# Minibinder designs against a bacterial sigma-70 factor

The target was the bacterial DNA-directed RNA polymerase sigma-70 factor.

Target sequence: MEPLEKDFLEILSQYNAMLHKICRLYRDHAEDREDLFQEIVFQLWKSYPDYKGDSKVSTWMYRIALNTALASFRKKTTTINYRTQLPDFAEESPSDEAAIRQERLFAVVKVLNDSEKALIALYFEELSYQQIAEITGINENYVGVKLNRIKTKIKTLLNK

Starting binder sequence: SRLEELIRAIREGNWREARRLFKSFSPEERKEAYEAFEEGRKKGDEYVVVFLLSEALEEILNQ

Backbone model:
Amino acid sequence: MEPLEKDFLEILSQYNAMLHKICRLYRDHAEDREDLFQEIVFQLWKSYPDYKGDSKVSTWMYRIALNTALASFRKKTTTINYRTQLPDFAEESPSDEAAIRQERLFAVVKVLNDSEKALIALYFEELSYQQIAEITGINENYVGVKLNRIKTKIKTLLNK
Amino acid sequence: SRLEELIRAIREGNWREARRLFKSFSPEERKEAYEAFEEGRKKGDEYVVVFLLSEALEEILNQ
Repeated sequence: MEPLEKDFLEILSQYNAMLHKICRLYRDHAEDREDLFQEIVFQLWKSYPDYKGDSKVSTWMYRIALNTALASFRKKTTTINYRTQLPDFAEESPSDEAAIRQERLFAVVKVLNDSEKALIALYFEELSYQQIAEITGINENYVGVKLNRIKTKIKTLLNK
Repeated sequence: SRLEELIRAIREGNWREARRLFKSFSPEERKEAYEAFEEGRKKGDEYVVVFLLSEALEEILNQ
């Protein structure tokens, strides 16, 4: 394995969970998540030689992963083949109250629009408002306002 | 051939079909496939490299 490939693989391994969270956010079915994950890896690899380290690697990865999910999501949303909406629940087999709460949170986040999903996902990863602005293209001055509205919306949906 | 189908699926970005085909390969077929993958990697075929990286990632995460 070439040195550049080895370095890239280490980064993928370190941030694997982050990438899968994005896939789960934008795709409902396991096969669609796998397809999205592979496409993200492809886009990351294509961009990796040009990554200069002018942002954290996680910020760079988030930008590409979200852009890939949103571009593919718009196309696939209009052509999504119907699949059983509930089968993925059985594979999640919640083992305690924390797992159940996390699943409810993901379900609520899934009903948000694409911009709101991106903002709240980055916030949960503890990125700064400046990093979130850089990734999403939203003016930094508006990031906090939008996040507060989104957090309120999530809280309301969780209490139904 | 099945190998030709696999390489075509990879180069088209049909990752679902590529994974399905490769998982169905015998050990001998996989050895032949890895020889073809190495040829694609030497030529700088980004699709082949990504398929190989994804297989390697899976091994790391499943150990």

All structures and binding effects described here were predicted by computation, not measured.

## The contact with target Phe42

The first design put arginine in place of the binder's Tyr47, and predicted affinity rose. Both side chains lay against target Phe42, so the long arginine could stand in for the aromatic ring. The other changes were indirect: binder Trp15, Arg16 and Arg19 gained hydrogen bonds to target Glu39, Asp35 and Gln38 respectively, while binder Ser54 lost its bond to Gln38. The benefit may have come from this adjustment or from added positive charge near an acidic surface. This design became the parent sequence.

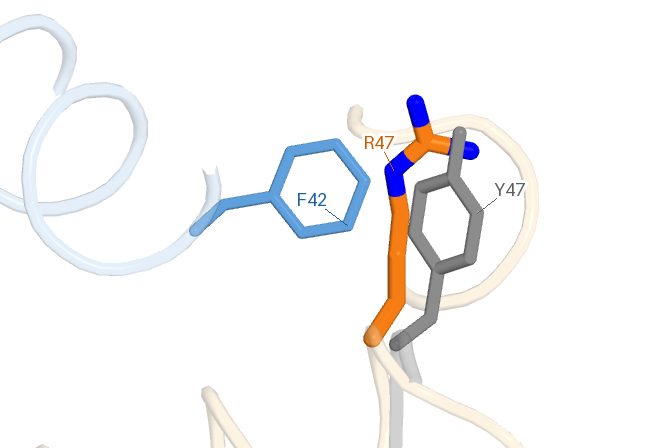
Arginine in place of binder Tyr47 beside target Phe42, with the old side chain in gray, the new one in orange and target residues in blue. Each close-up shows one of several predicted models, with close polar atoms joined by dashes; the description keeps to bonds found in a majority of the models.

## Binder helix 2 and the acidic patch

Arginine in place of binder Lys23 was predicted to be tolerated, with no clear gain. The lysine had made no lasting contact with the target, whereas the arginine formed a salt bridge with target Glu34, and binder Arg19 added one with target Glu31. Exposed ion pairs compete with water, which may explain why these counted for so little. The parent sequence kept Lys23.

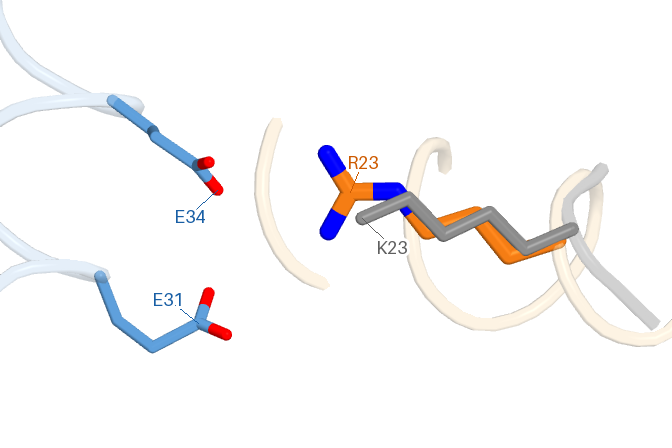
Arginine in place of binder Lys23, with target Glu31 and Glu34.

With aspartate in place of binder Arg19, predicted affinity fell sharply. The arginine had formed salt bridges with target Glu34 and Asp35, hydrogen-bonded to Gln38, and rested against Glu34 and Gln38. The aspartate design could not be placed reliably on the target, so its contacts were unknown. A short, negative side chain would be expected to forfeit those salt bridges and repel the acidic patch. Arg19 stayed.

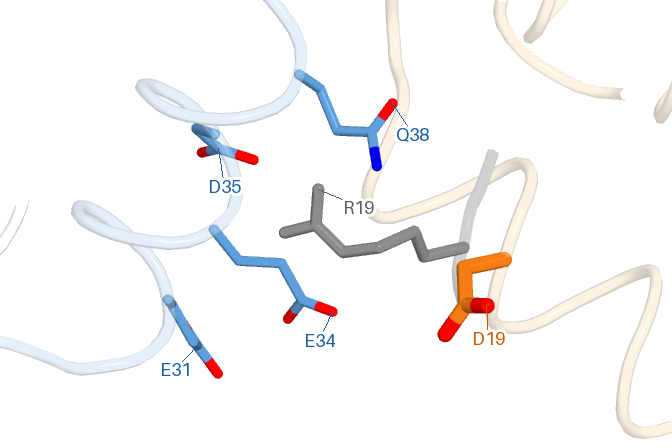
Aspartate in place of binder Arg19, with target Glu31, Glu34, Asp35 and Gln38.

The predicted effect of lysine in place of binder Arg20 was neutral. Although next in sequence to Arg19, this position made no persistent target contact with either side chain, and the substitution preserved its charge. It was not carried forward.

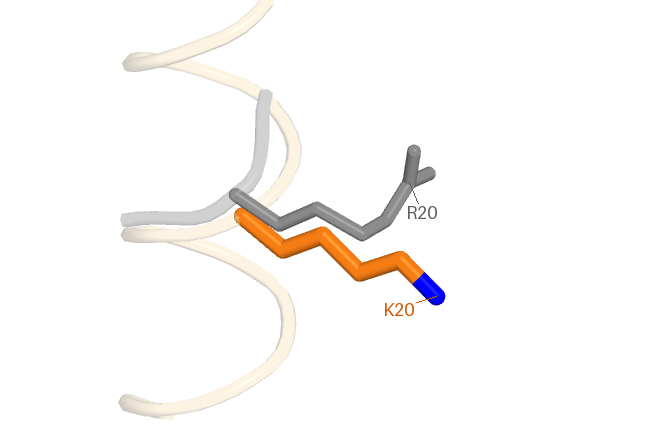
Lysine in place of binder Arg20, with no target residue near enough to be drawn.

## The target's amino terminus and the surface around Val41

Isoleucine in place of Arg41, on binder helix 3, was predicted to be severely damaging. The arginine had paired with Glu2 and Glu5 near the target's amino terminus and had also leaned on Glu5. No dependable binding arrangement emerged for the substitution. Isoleucine has neither the charge nor the reach of arginine, so losing those ion pairs was a plausible cause. The parent sequence was unchanged.

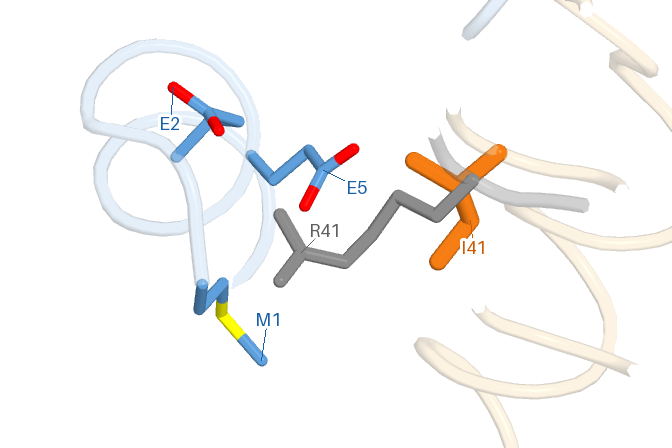
Isoleucine in place of binder Arg41, with target Met1, Glu2 and Glu5.

Predicted affinity also dropped steeply with isoleucine in place of Val50, on binder helix 4. The valine had sat against target Val41, Phe42 and Trp45, a hydrophobic surface that might have seemed suited to a larger aliphatic residue. Yet one added methylene group left the binder without a well-defined position on the target. This suggested that the site had no room to spare, and the substitution was dropped.

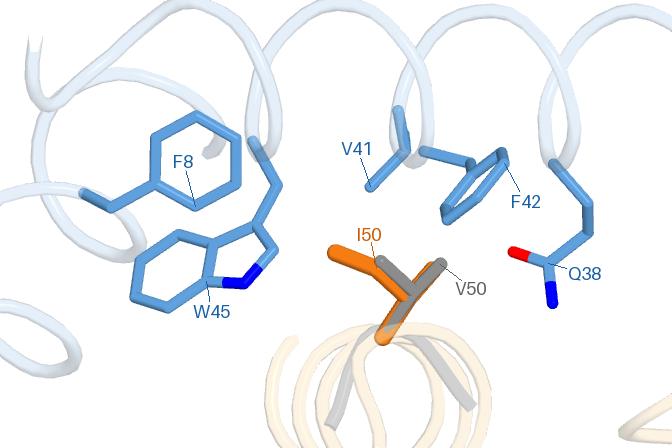
Isoleucine in place of binder Val50, with target Phe8, Gln38, Val41, Phe42 and Trp45.

Glutamine in place of binder Arg41 was expected to reduce affinity greatly. The glutamine still lay against target Glu5, but the salt bridges to Glu2 and Glu5 were gone. Since a polar side chain that kept the contact fared badly too, the missing positive charge looked like the fault it shared with isoleucine. Arg41 was retained.

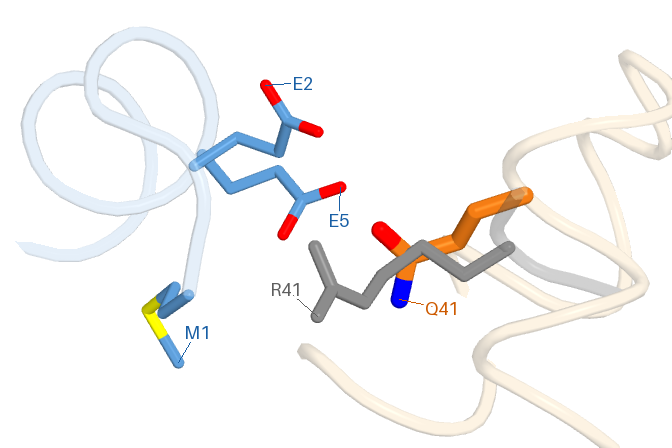
Glutamine in place of binder Arg41, with target Met1, Glu2 and Glu5.

Alanine in place of binder Val50 was predicted to be advantageous. The alanine gave up contact with target Trp45 but still touched Val41 and Phe42, and its backbone formed a hydrogen bond with target Gln38. Elsewhere, binder Glu46 came to rest on Phe42 and binder Trp15 on Glu39, while binder Arg19 traded its hydrogen bond to Gln38 for one to the backbone of target Glu34. A smaller side chain probably let helix 4 settle more snugly, which also fitted the result with isoleucine. This design, carrying Arg47 and Ala50, became the parent sequence.

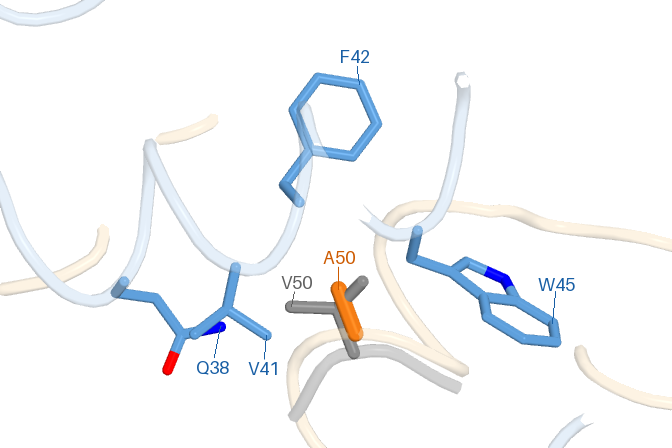
Alanine in place of binder Val50, with target Gln38, Val41, Phe42 and Trp45.

Lysine in place of binder Arg41 left predicted affinity about level. In the new parent sequence the arginine lay against target Glu5 and formed a salt bridge only with that residue, and lysine reproduced both interactions. Set beside isoleucine and glutamine, this suggested that the position needed a long, positive side chain, though not arginine specifically. The parent sequence kept Arg41.

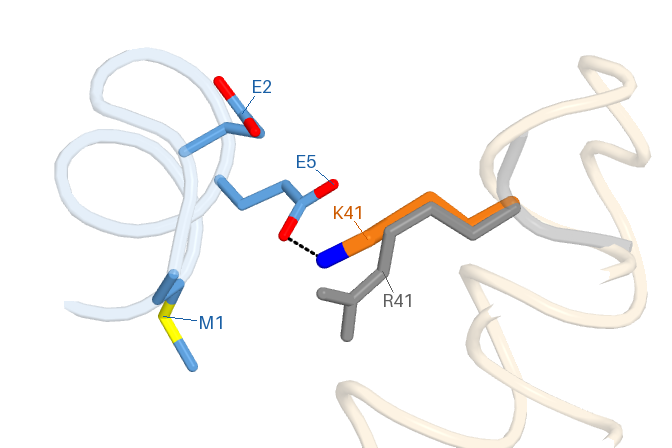
Lysine in place of binder Arg41, with target Met1, Glu2 and Glu5.

For tyrosine in place of binder Ala50, the predicted effect was strongly negative. Alanine had fitted against target Val41 and Phe42 with its backbone bonded to Gln38, whereas the tyrosine design yielded no trustworthy complex. The nearby aromatic residues of the target might have offered stacking partners, but the ring was probably too bulky to fit between the helices. Every variant at this position was consistent with a tight size limit, and Ala50 stayed.

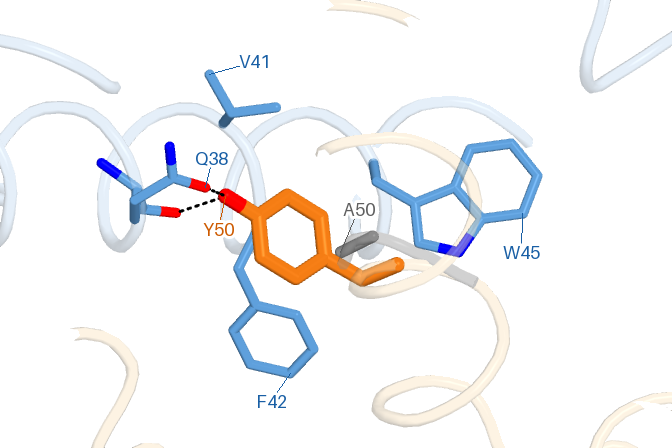
Tyrosine in place of binder Ala50, with target Gln38, Val41, Phe42 and Trp45.

## Binder helix 1 and the rim near target Leu9

Alanine in place of Leu3, on binder helix 1, was predicted to be tolerated. Neither residue engaged the target in a sustained way. Binder Glu46 picked up a contact with target Trp45, but that indirect change brought no evident benefit, and Leu3 was kept.

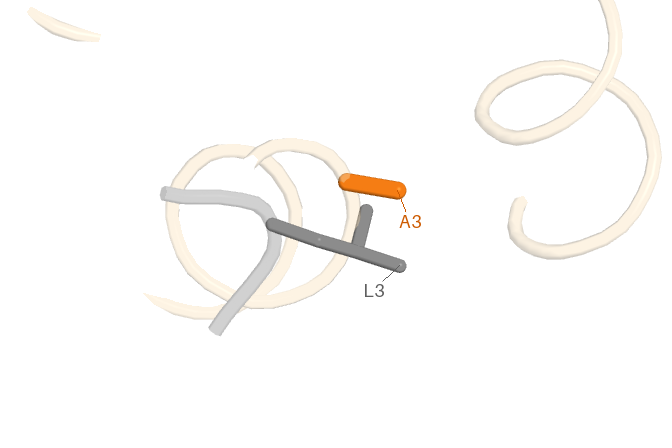
Alanine in place of binder Leu3, with no target residue within drawing range.

Predicted affinity held steady with arginine in place of binder Ile60. The isoleucine had covered target Leu9. The arginine instead formed a salt bridge with target Glu10 and lay against Ser13, while binder Leu57 took up contact with Leu9. The new interactions may simply have offset the lost one, and the substitution was not adopted.

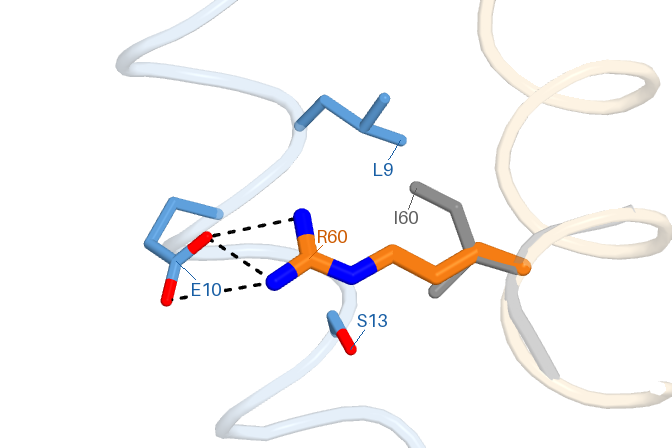
Arginine in place of binder Ile60, with target Leu9, Glu10 and Ser13.

Leucine in place of binder Ile60 likewise had a neutral predicted effect. It only grazed target Leu9 and Ser13, and binder Leu57 again met Leu9. With both a charged residue and a looser hydrophobic one accepted, position 60 appeared to be a permissive edge of the interface, perhaps because Leu57 could cover for it. Ile60 remained.

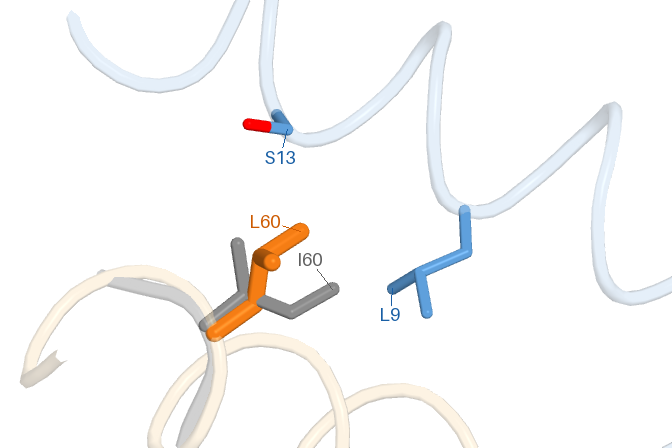
Leucine in place of binder Ile60, with target Leu9 and Ser13.

## Around target Gln38 and Trp45

Histidine in place of binder Trp15 was expected to leave affinity much the same. Tryptophan had spanned target Gln38, Glu39 and Phe42 and hydrogen-bonded to Glu39. The smaller ring lost Phe42 but touched Asp35, kept the Gln38 and Glu39 contacts, and added a hydrogen bond to the Glu39 backbone. Binder Arg47 gained a salt bridge with Glu39. Binder Arg19 shifted its hydrogen bond from the Glu34 backbone to Gln38, while binder Ala50 and Ser54 both lost theirs to Gln38, the Ser54 bond having returned in the parent sequence. Gains and losses apparently balanced, and Trp15 was kept.

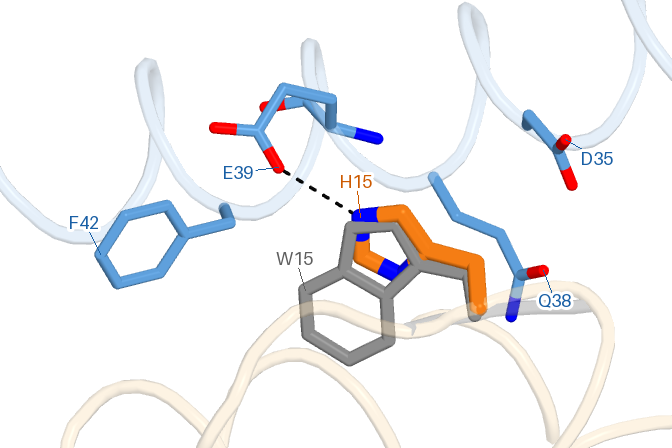
Histidine in place of binder Trp15, with target Asp35, Gln38, Glu39 and Phe42.

Phenylalanine in place of binder Arg19 lowered predicted affinity. The ring rested on target Gln38 but could replace neither the salt bridges to Glu34 and Asp35 nor the hydrogen bond to the Glu34 backbone. The penalty was smaller than that of aspartate in the earlier parent sequence, consistent with removing a favorable charge costing less than reversing it. Arg19 again stayed.

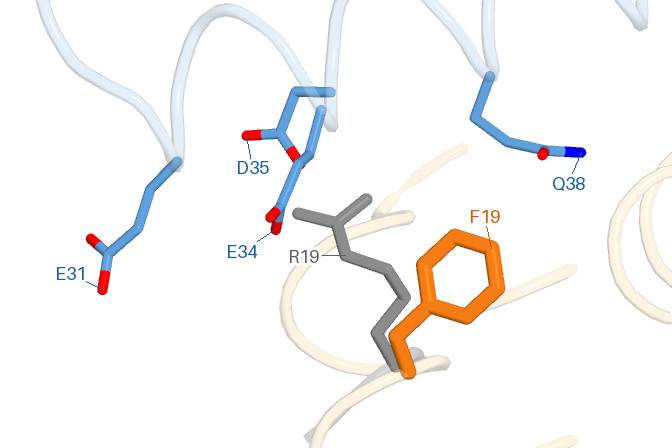
Phenylalanine in place of binder Arg19, with target Glu31, Glu34, Asp35 and Gln38.

Isoleucine in place of binder Leu53 was predicted to be tolerated without improving affinity. It preserved the leucine's contacts with target Phe8 and Trp45 and added one with Glu5, while binder Leu57 again reached target Leu9. This hydrophobic site seemed to accept either branching pattern at the same size. The parent sequence kept Leu53.

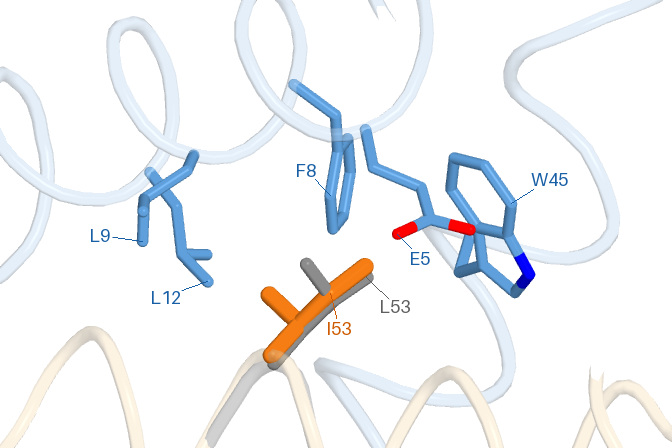
Isoleucine in place of binder Leu53, with target Glu5, Phe8, Leu9, Leu12 and Trp45.

## What the target wants from a binder

The best design overall carried arginine in place of Tyr47 and alanine in place of Val50. Its predicted affinity was far higher than that of the starting binder, and its interface was modelled with confidence.

Final binder sequence: SRLEELIRAIREGNWREARRLFKSFSPEERKEAYEAFEEGRKKGDERVVAFLLSEALEEILNQ

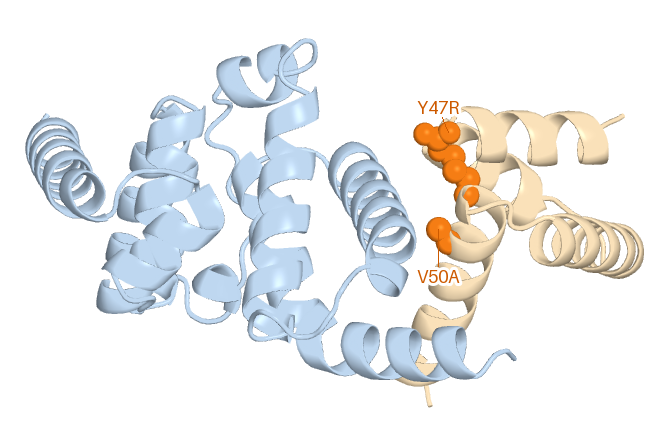
The whole final complex, with the target in pale blue, the binder in pale orange and the substituted side chains Arg47 and Ala50 as orange spheres.

The predictions favored a closely seated hydrophobic helix flanked by positive charges. On binder helix 4, position 50 did best with a small alanine against target Val41 and Phe42, arginine outdid tyrosine at position 47, and either leucine or isoleucine at position 53 suited target Phe8 and Trp45. Binder Val49, Ala56, Leu57 and Leu61 extended this contact surface, although they were never varied.

On the flanks, the predictions favored arginine at binder position 19, facing target Glu34 and Asp35, and arginine or lysine at position 41, facing target Glu5. Binder Arg16, also untested, paired with target Glu31, Asp32 and Asp35. Position 15 accepted tryptophan or histidine, both rings able to hydrogen-bond to target Glu39.

Extra salt bridges from binder positions 23 and 60 brought no clear predicted gain. The changes to avoid, by these predictions, were added bulk at position 50, an uncharged residue at position 19 or 41, and especially a negative charge at position 19.